A minibinder on the helical surface of an XRE family regulator

The surface covered by this binder, on an XRE family transcriptional regulator, was made almost entirely of helices. It offered small nonpolar side chains, leucines and a few aromatic rings, interspersed with amides and charged groups. The binder was a chain of 65 residues folded into three helices. Every structure and ranking described here came from computation, not from experiment.

Target sequence: MTQKEFEERTGWSVTAEVYANIEKVYMNTNLDKDAFCRAYKKAPQVLSELEKQTVLVRELFEERRMMANFLIEQAEKWSASDLRDKAISMIGEKEYLRRKIERGFNLWEVDKDLLLELLKV

Starting binder sequence: SVDDAVVFIVEHILKQGLTLEEGIELVKRMAKLLVKEEGWSKKEAKELIRKAVKVLRKIYDQANQ

In silico complex, binder last:
């Protein structure tokens, strides 16, 4: 669908940047133009709550990242494998290894095994 | 309807620049609120999550190509 078609069907005017996101959704929902534009035109029943929840989700993931960084530091300081395992559970294996390398910590033997497993094709 | 919620929530996720993982969490939170506050059934909430996550995964996979 074109931006002009969308604007004509909905009666809304949007920037090209905003329309690029709308087109991504349209192309991936399997709705025809009429069904999509009807779905888009409806005011969300919970718009303010959607914005509130967006902030809370961002805060949650930031707290997870901050806690994982702390756990990586404490695991290194105390050679504590349980703290390593917790950090991995919070941010995933790839991100754990990336942060450990960026902080300049030596990889443990189990970290080297993990890295080799992730590099398999 | 479920399709209405999918369109609105997914577009919002893209507009806010959320990661895929953040977007999925937001979908789950909104599905819960729709049951709690808007009278949606648990079946409708599960369908919203399934459809919205599917759309998000497609969009984010395309962005990585």
């Amino acid at each position: 669908m074109t931006q002009k078609e969308f604007e004509e069907r909905t009666g809304w005017s949007v920037t090209a940047e905003v329309y690029a996101n709308i087109e991504k959704v349209y192309m991936n929902t399997n709705l025809d133009k009429d069904a999509f534009c009807r779905a888009y035109k409806k005011a969300p029943q919970v718009l303010s709550e959607l914005e509130k929840q967006t902030v809370l989700v961002r805060e949650l993931f930031e707290e997870r990242r901050m806690m994982a960084n702390f756990l990586i530091e404490q695991a290194e300081k105390w050679s504590a494998s349980d703290l390593r395992d917790k950090a991995i559970s919070m941010i995933g294996e790839k991100e754990y290894l990336r942060r450990k390398i960026e902080r300049g910590f030596n990889l443990w033997e189990v970290d080297k095994d993990l890295l080799l497993e992730l590099l398999k094709v | 309807s479920v399709d209405d919620a999918v369109v609105f929530i997914v577009e919002h996720i893209l507009k806010q620049g959320l990661t895929l993982e953040e977007g999925i969490e937001l979908v789950k939170r909104m599905a819960k609120l729709l049951v709690k506050e808007e009278g949606w059934s648990k079946k409708e909430a599960k369908e919203l999550i399934r459809k919205a996550v599917k759309v998000l995964r497609k969009i984010y996979d395309q962005a990585n190509q």

In the starting model, the binder's first helix ran across target residues including Val25, Phe36, Ala39, Tyr40 and Leu50. The following loop and second helix covered the target helix from Glu49 to Phe61, while the third helix met the target around Asn28. Each mutation was made in the working design, meaning the highest-ranking sequence up to that point, and was judged against it.

The first design carried Phe8Ile in the first helix, where the phenylalanine had rested against the target's Pro44, Leu47 and Leu50. It ranked far higher and became the working design. The isoleucine lay against target Ala39 and Tyr40 instead, while binder His12 reached target Glu51 and binder Ile59 reached target Val25. A smaller, branched side chain may have let the helices settle more closely than the ring allowed.

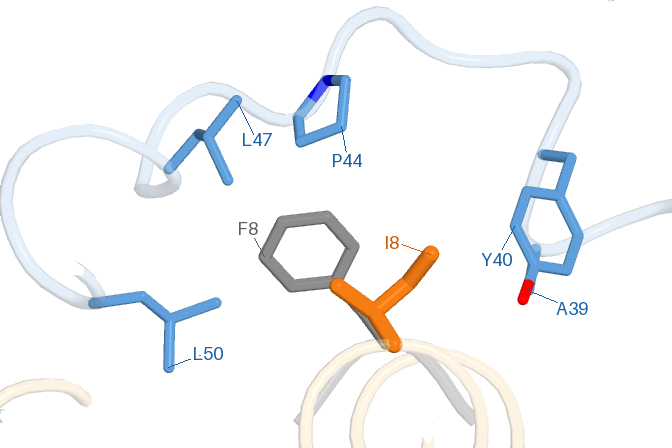
Phe8Ile, with the old side chain in gray, the new one in orange, and target Ala39, Tyr40, Pro44, Leu47 and Leu50 in blue. The close-ups each come from a single predicted structure, whose polar contacts are dashed; the discussion ignores those that don't recur across predictions.

Met30Lys replaced a second-helix methionine that touched the target's Val46, Glu49, Leu50 and Gln53. This design ranked far lower and was set aside. The binder could no longer be placed on the target with confidence. Although lysine is similarly long and flexible, its charged tip was probably costly to bury beside valine and leucine.

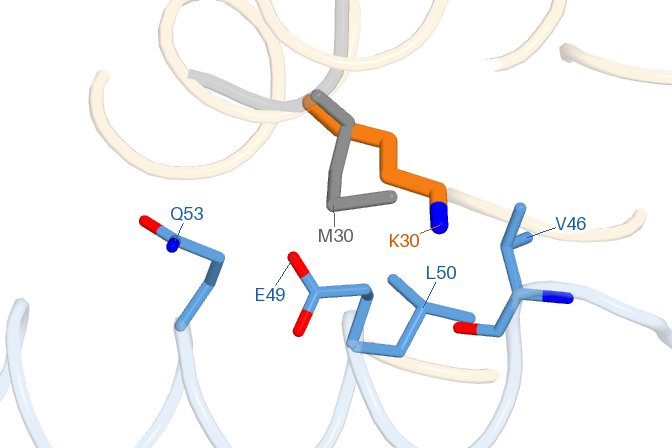
Met30Lys laid onto the earlier design's pose, beside target Val46, Glu49, Leu50 and Gln53.

In the first helix, Val7Met lengthened a side chain seated among target Phe36, Ala39 and Tyr40. The result ranked far lower, so valine stayed. Methionine kept those partners and added target Val25, but binder Ile8 lost target Ala39 and Tyr40, and binder Val55 lost target Thr29. The extra length seems to have disturbed the fit of other residues.

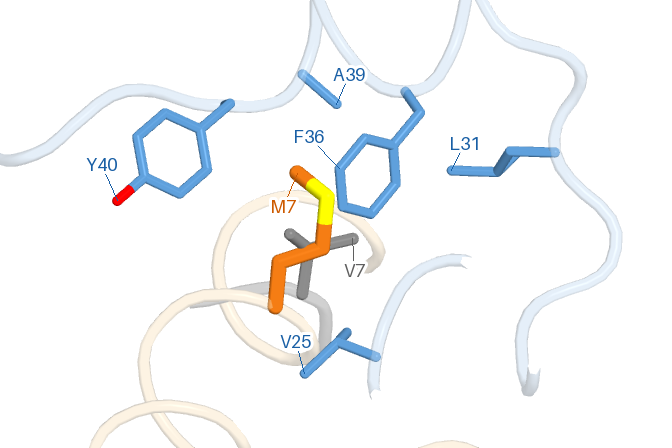
Val7Met among target Val25, Leu31, Phe36, Ala39 and Tyr40.

Leu34Tyr altered a second-helix residue that had made no consistent contact with the target. It ranked higher and joined Phe8Ile in the working design. The tyrosine only grazed target Val46. Elsewhere, binder Ile8 moved from target Ala39 and Tyr40 to Lys42 and Ala43, and binder Asp4 now also leaned against that lysine. The benefit may have come from this reseating, since the ring's own contact explained little.

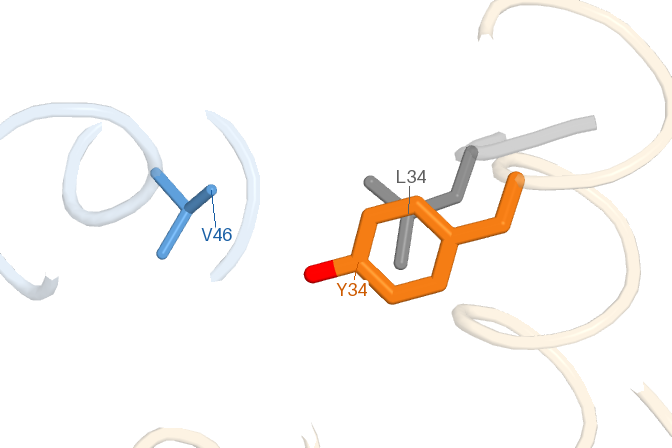
Leu34Tyr beside target Val46.

Near the end of the first helix, Lys15Gln changed a lysine that only brushed the target's Asn21. The ranking hardly moved, and lysine was retained. Glutamine lay against target Val18 and Asn21, hydrogen bonding to Asn21 and to the backbone of Val18. Such bonds at an interface rim may merely replace those otherwise made with water.

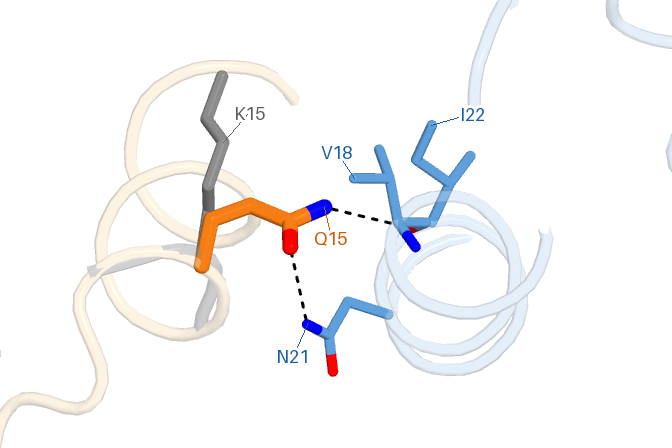
Lys15Gln with target Val18, Asn21 and Ile22.

Asp4Lys reversed the charge of a first-helix residue that touched target Ala39 and formed a salt bridge with target Lys42. It ranked far lower and was dropped. The new lysine kept only the alanine contact, and binder Ile8 lost target Lys42 and Val46. The likeliest cause was the exchange of an attractive ion pair for two neighboring positive charges.

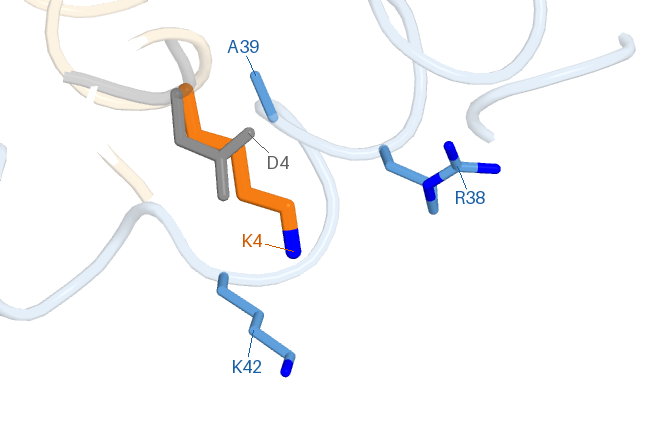
Asp4Lys near target Arg38, Ala39 and Lys42.

Glu25Ala shortened a second-helix side chain lying across the target's Val57, Leu60 and Phe61. This design ranked level with the working design, which stayed as it was. Alanine still reached Val57 and Phe61, suggesting that neither the charge nor the contact with Leu60 contributed much.

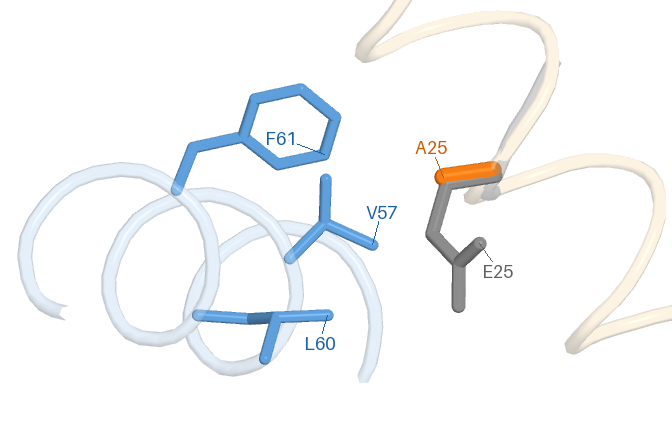
Glu25Ala facing target Val57, Leu60 and Phe61.

Glu11Lys put an amine in place of a first-helix carboxylate, at a residue that had met target Ile22, Val25 and Tyr40. The design ranked lower and was not kept. Lysine touched Tyr40 and hydrogen bonded to its backbone but left the other two, while binder Ile8 lost target Ala43 and Val46. A positive charge may have been unwelcome on a surface that already bore the target's Lys24 and Lys42.

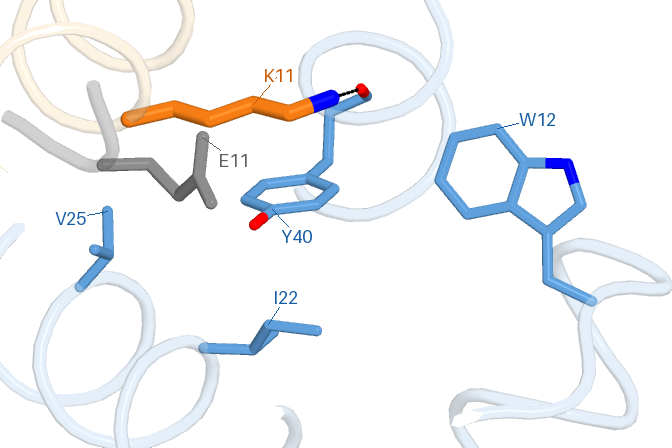
Glu11Lys with target Trp12, Ile22, Val25 and Tyr40.

In the second helix, Arg29Met replaced an arginine that was hydrogen bonded to target Gln53. No clear change in rank followed, and arginine remained. Methionine lay along the target's Gln53, Leu56 and Val57, while binder Glu25 lost its contact with that valine. The new nonpolar packing apparently offset what was given up.

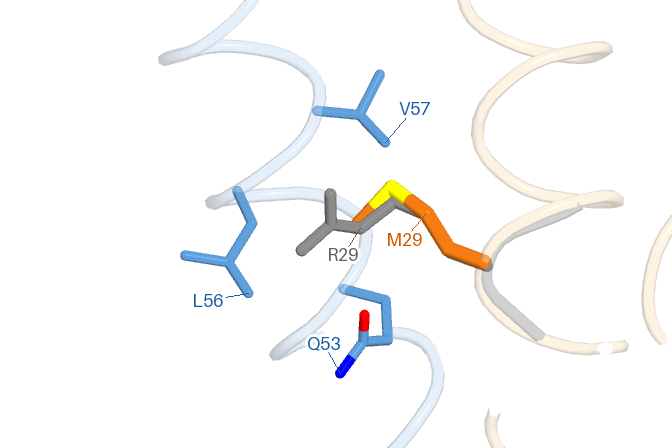
Arg29Met alongside target Gln53, Leu56 and Val57.

Glu11Asp kept the negative charge but shortened the side chain that spanned target Ile22, Val25 and Tyr40. It ranked about the same and was not adopted. Aspartate retained only Tyr40, to which both it and binder Lys15 now made hydrogen bonds. Contact from this position to Ile22 and Val25 thus appeared dispensable, or at least replaceable.

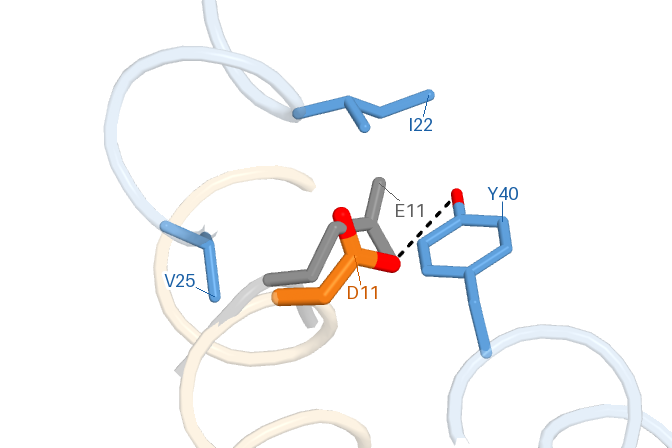
Glu11Asp with target Ile22, Val25 and Tyr40.

Asp3Leu, near the start of the first helix, changed an aspartate that rested on Leu31 in a target loop. The two designs ranked alike, so aspartate stayed. Leucine touched the same residue and found no other partner. The site was perhaps too exposed for a pairing of leucines to add much.

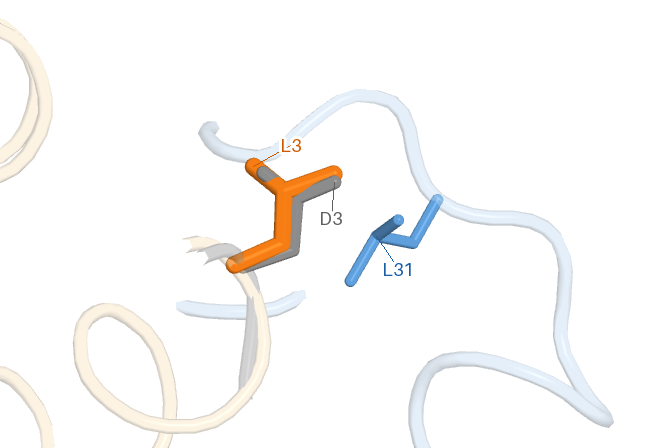
Asp3Leu next to target Leu31.

His12Phe exchanged one ring for another in the first helix, where histidine touched target Leu50 and Glu51 and hydrogen bonded to Thr54. The rank was essentially unchanged, and histidine was kept. Phenylalanine gave up the bond but added target Leu47 to the other two contacts, which was plausibly an even trade.

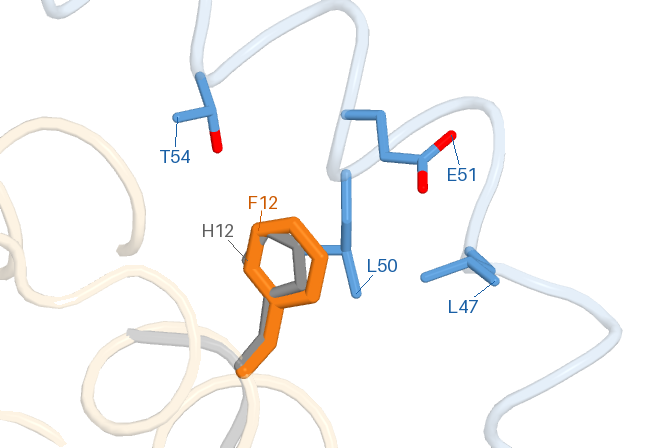
His12Phe among target Leu47, Leu50, Glu51 and Thr54.

On the third helix, Ile59His replaced an isoleucine set against the target's Lys24, Val25 and Asn28. Ranking lower, this design was discarded. Histidine reached only Lys24, and the hydrogen bond from binder Gln62 to target Asn28 disappeared, along with first-helix contacts to target Asn21 and Ile22. A flat, polar ring probably fitted this patch less well than a branched hydrocarbon.

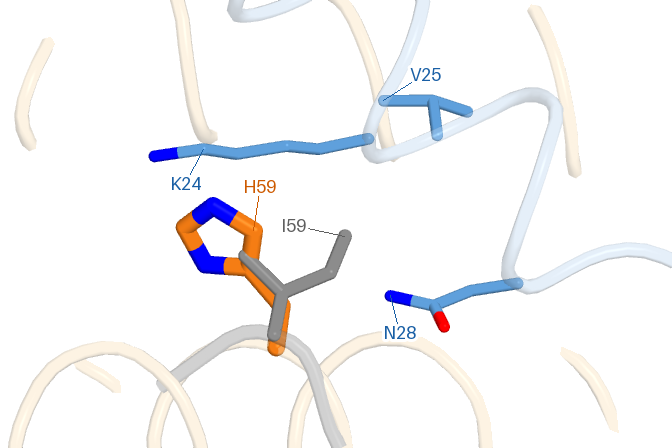
Ile59His facing target Lys24, Val25 and Asn28.

Glu11Leu made a nonpolar residue of the glutamate lying on target Ile22, Val25 and Tyr40. It ranked neither clearly higher nor lower, leaving the working design in place. Leucine held all three partners. At target Asn28, binder Lys58 gained a contact and binder Gln62 lost its hydrogen bond. A negative charge did not seem to be required at position 11.

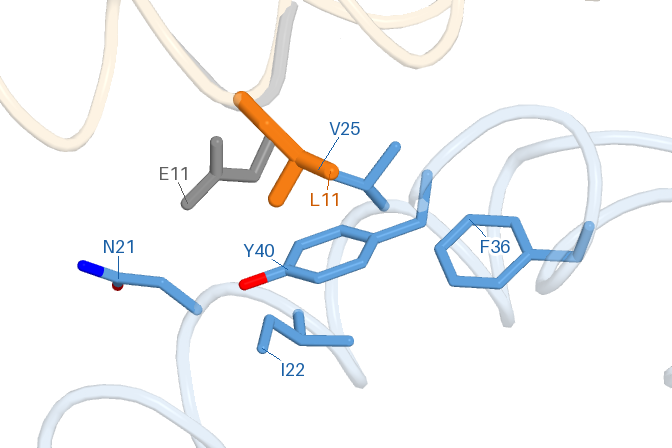
Glu11Leu with target Asn21, Ile22, Val25, Phe36 and Tyr40.

Glu11Arg brought a long, basic side chain to the same site on target Ile22, Val25 and Tyr40. This one ranked lower and was rejected. Arginine touched only Tyr40 and hydrogen bonded to it, as aspartate had done without penalty, so those contacts did not explain the result. The positive charge shared with lysine was the more likely cause.

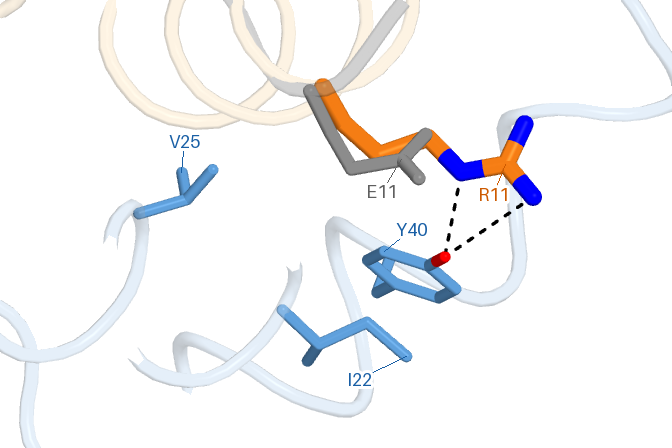
Glu11Arg beside target Ile22, Val25 and Tyr40.

Glu22Met changed a glutamate early in the second helix that lay against the target's Val57 and Phe61. The design ranked far lower, and glutamate stayed. The binder was modelled in a different pose, with methionine on target Val46, Glu49 and Leu50 and the salt bridge from binder Asp4 to target Lys42 broken. The added nonpolar side chain may have favored a competing, poorer arrangement.

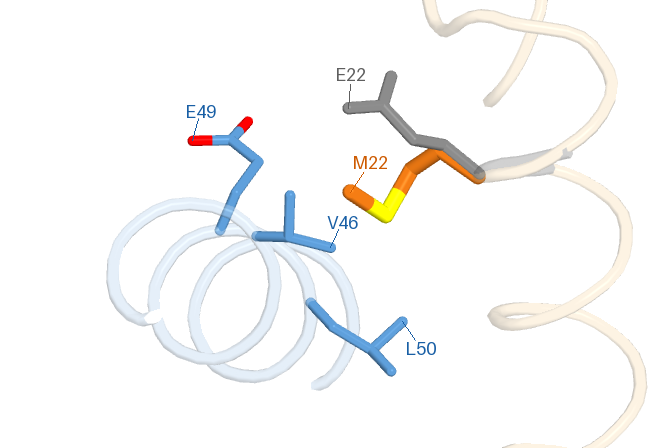
Glu22Met with the old binder laid onto the new pose, near target Val46, Glu49 and Leu50.

Leu18Lys lay in the loop between the first two helices, where leucine had nestled against target Thr54 and Arg58. It ranked far lower and was not carried forward. No reliable placement of the binder emerged, so new contacts could not be assigned. Lysine presumably weakened the nonpolar packing and brought a like charge close to the arginine.

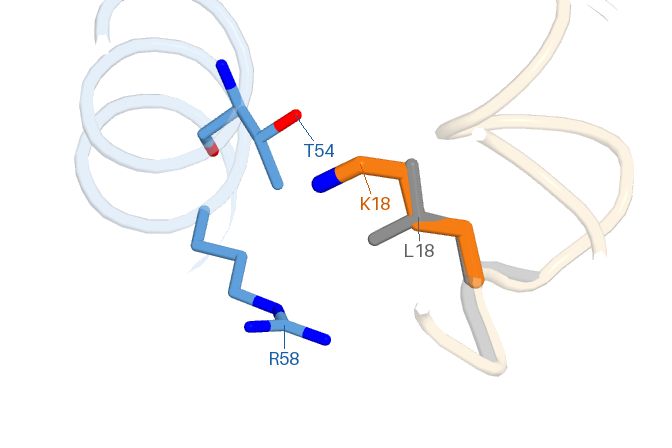
Leu18Lys laid onto the earlier design's pose, beside target Thr54 and Arg58.

Glu11Gln substituted a neutral amide of similar size for the acid that touched target Ile22, Val25 and Tyr40. The ranking held steady, and glutamate was retained. Glutamine kept only Tyr40 and hydrogen bonded to it. Since arginine had made the same contacts and ranked lower, the comparison again pointed to positive charge as the liability.

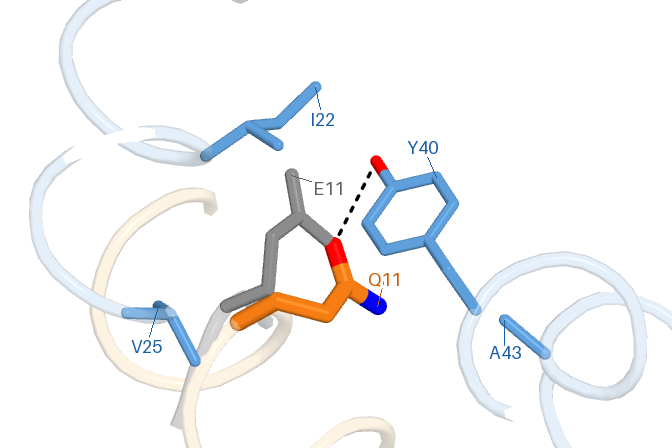
Glu11Gln with target Ile22, Val25, Tyr40 and Ala43.

The best design overall was Phe8Ile+Leu34Tyr. It ranked far higher than the starting binder, and its interface was predicted with confidence.

Final binder sequence: SVDDAVVIIVEHILKQGLTLEEGIELVKRMAKLYVKEEGWSKKEAKELIRKAVKVLRKIYDQANQ

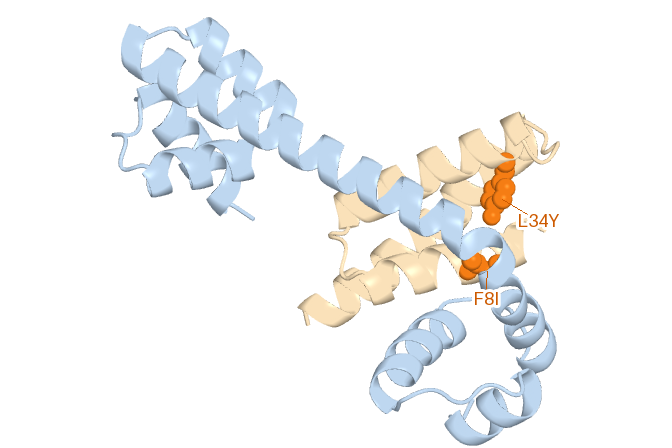
The whole final complex, with the target in pale blue, the binder in pale orange, and the side chains changed by Phe8Ile+Leu34Tyr as orange spheres.

Taken together, the predictions favored compact, branched side chains at binder positions 7 and 8, facing the target between Phe36 and Val46. They also favored nonpolar residues at three other sites: binder Leu18 against target Thr54 and Arg58, binder Met30 against target Leu50, and binder Ile59 against target Val25 and Asn28. Aspartate was preferred at position 4, opposite target Lys42, and glutamate at position 22, beside target Val57 and Phe61. Tyrosine outranked leucine at position 34, possibly through an indirect effect.

Binder positions 3, 12, 15, 25 and 29 each tolerated the one alternative tried, and position 11 accepted acidic, amide and nonpolar side chains alike. The models disfavored positive charge at positions 4, 11, 18 and 30, methionine at 7 or 22, phenylalanine at 8 and histidine at 59. Added contacts or hydrogen bonds did not by themselves improve predicted binding, which seemed to depend more on how well the helices were seated as a whole.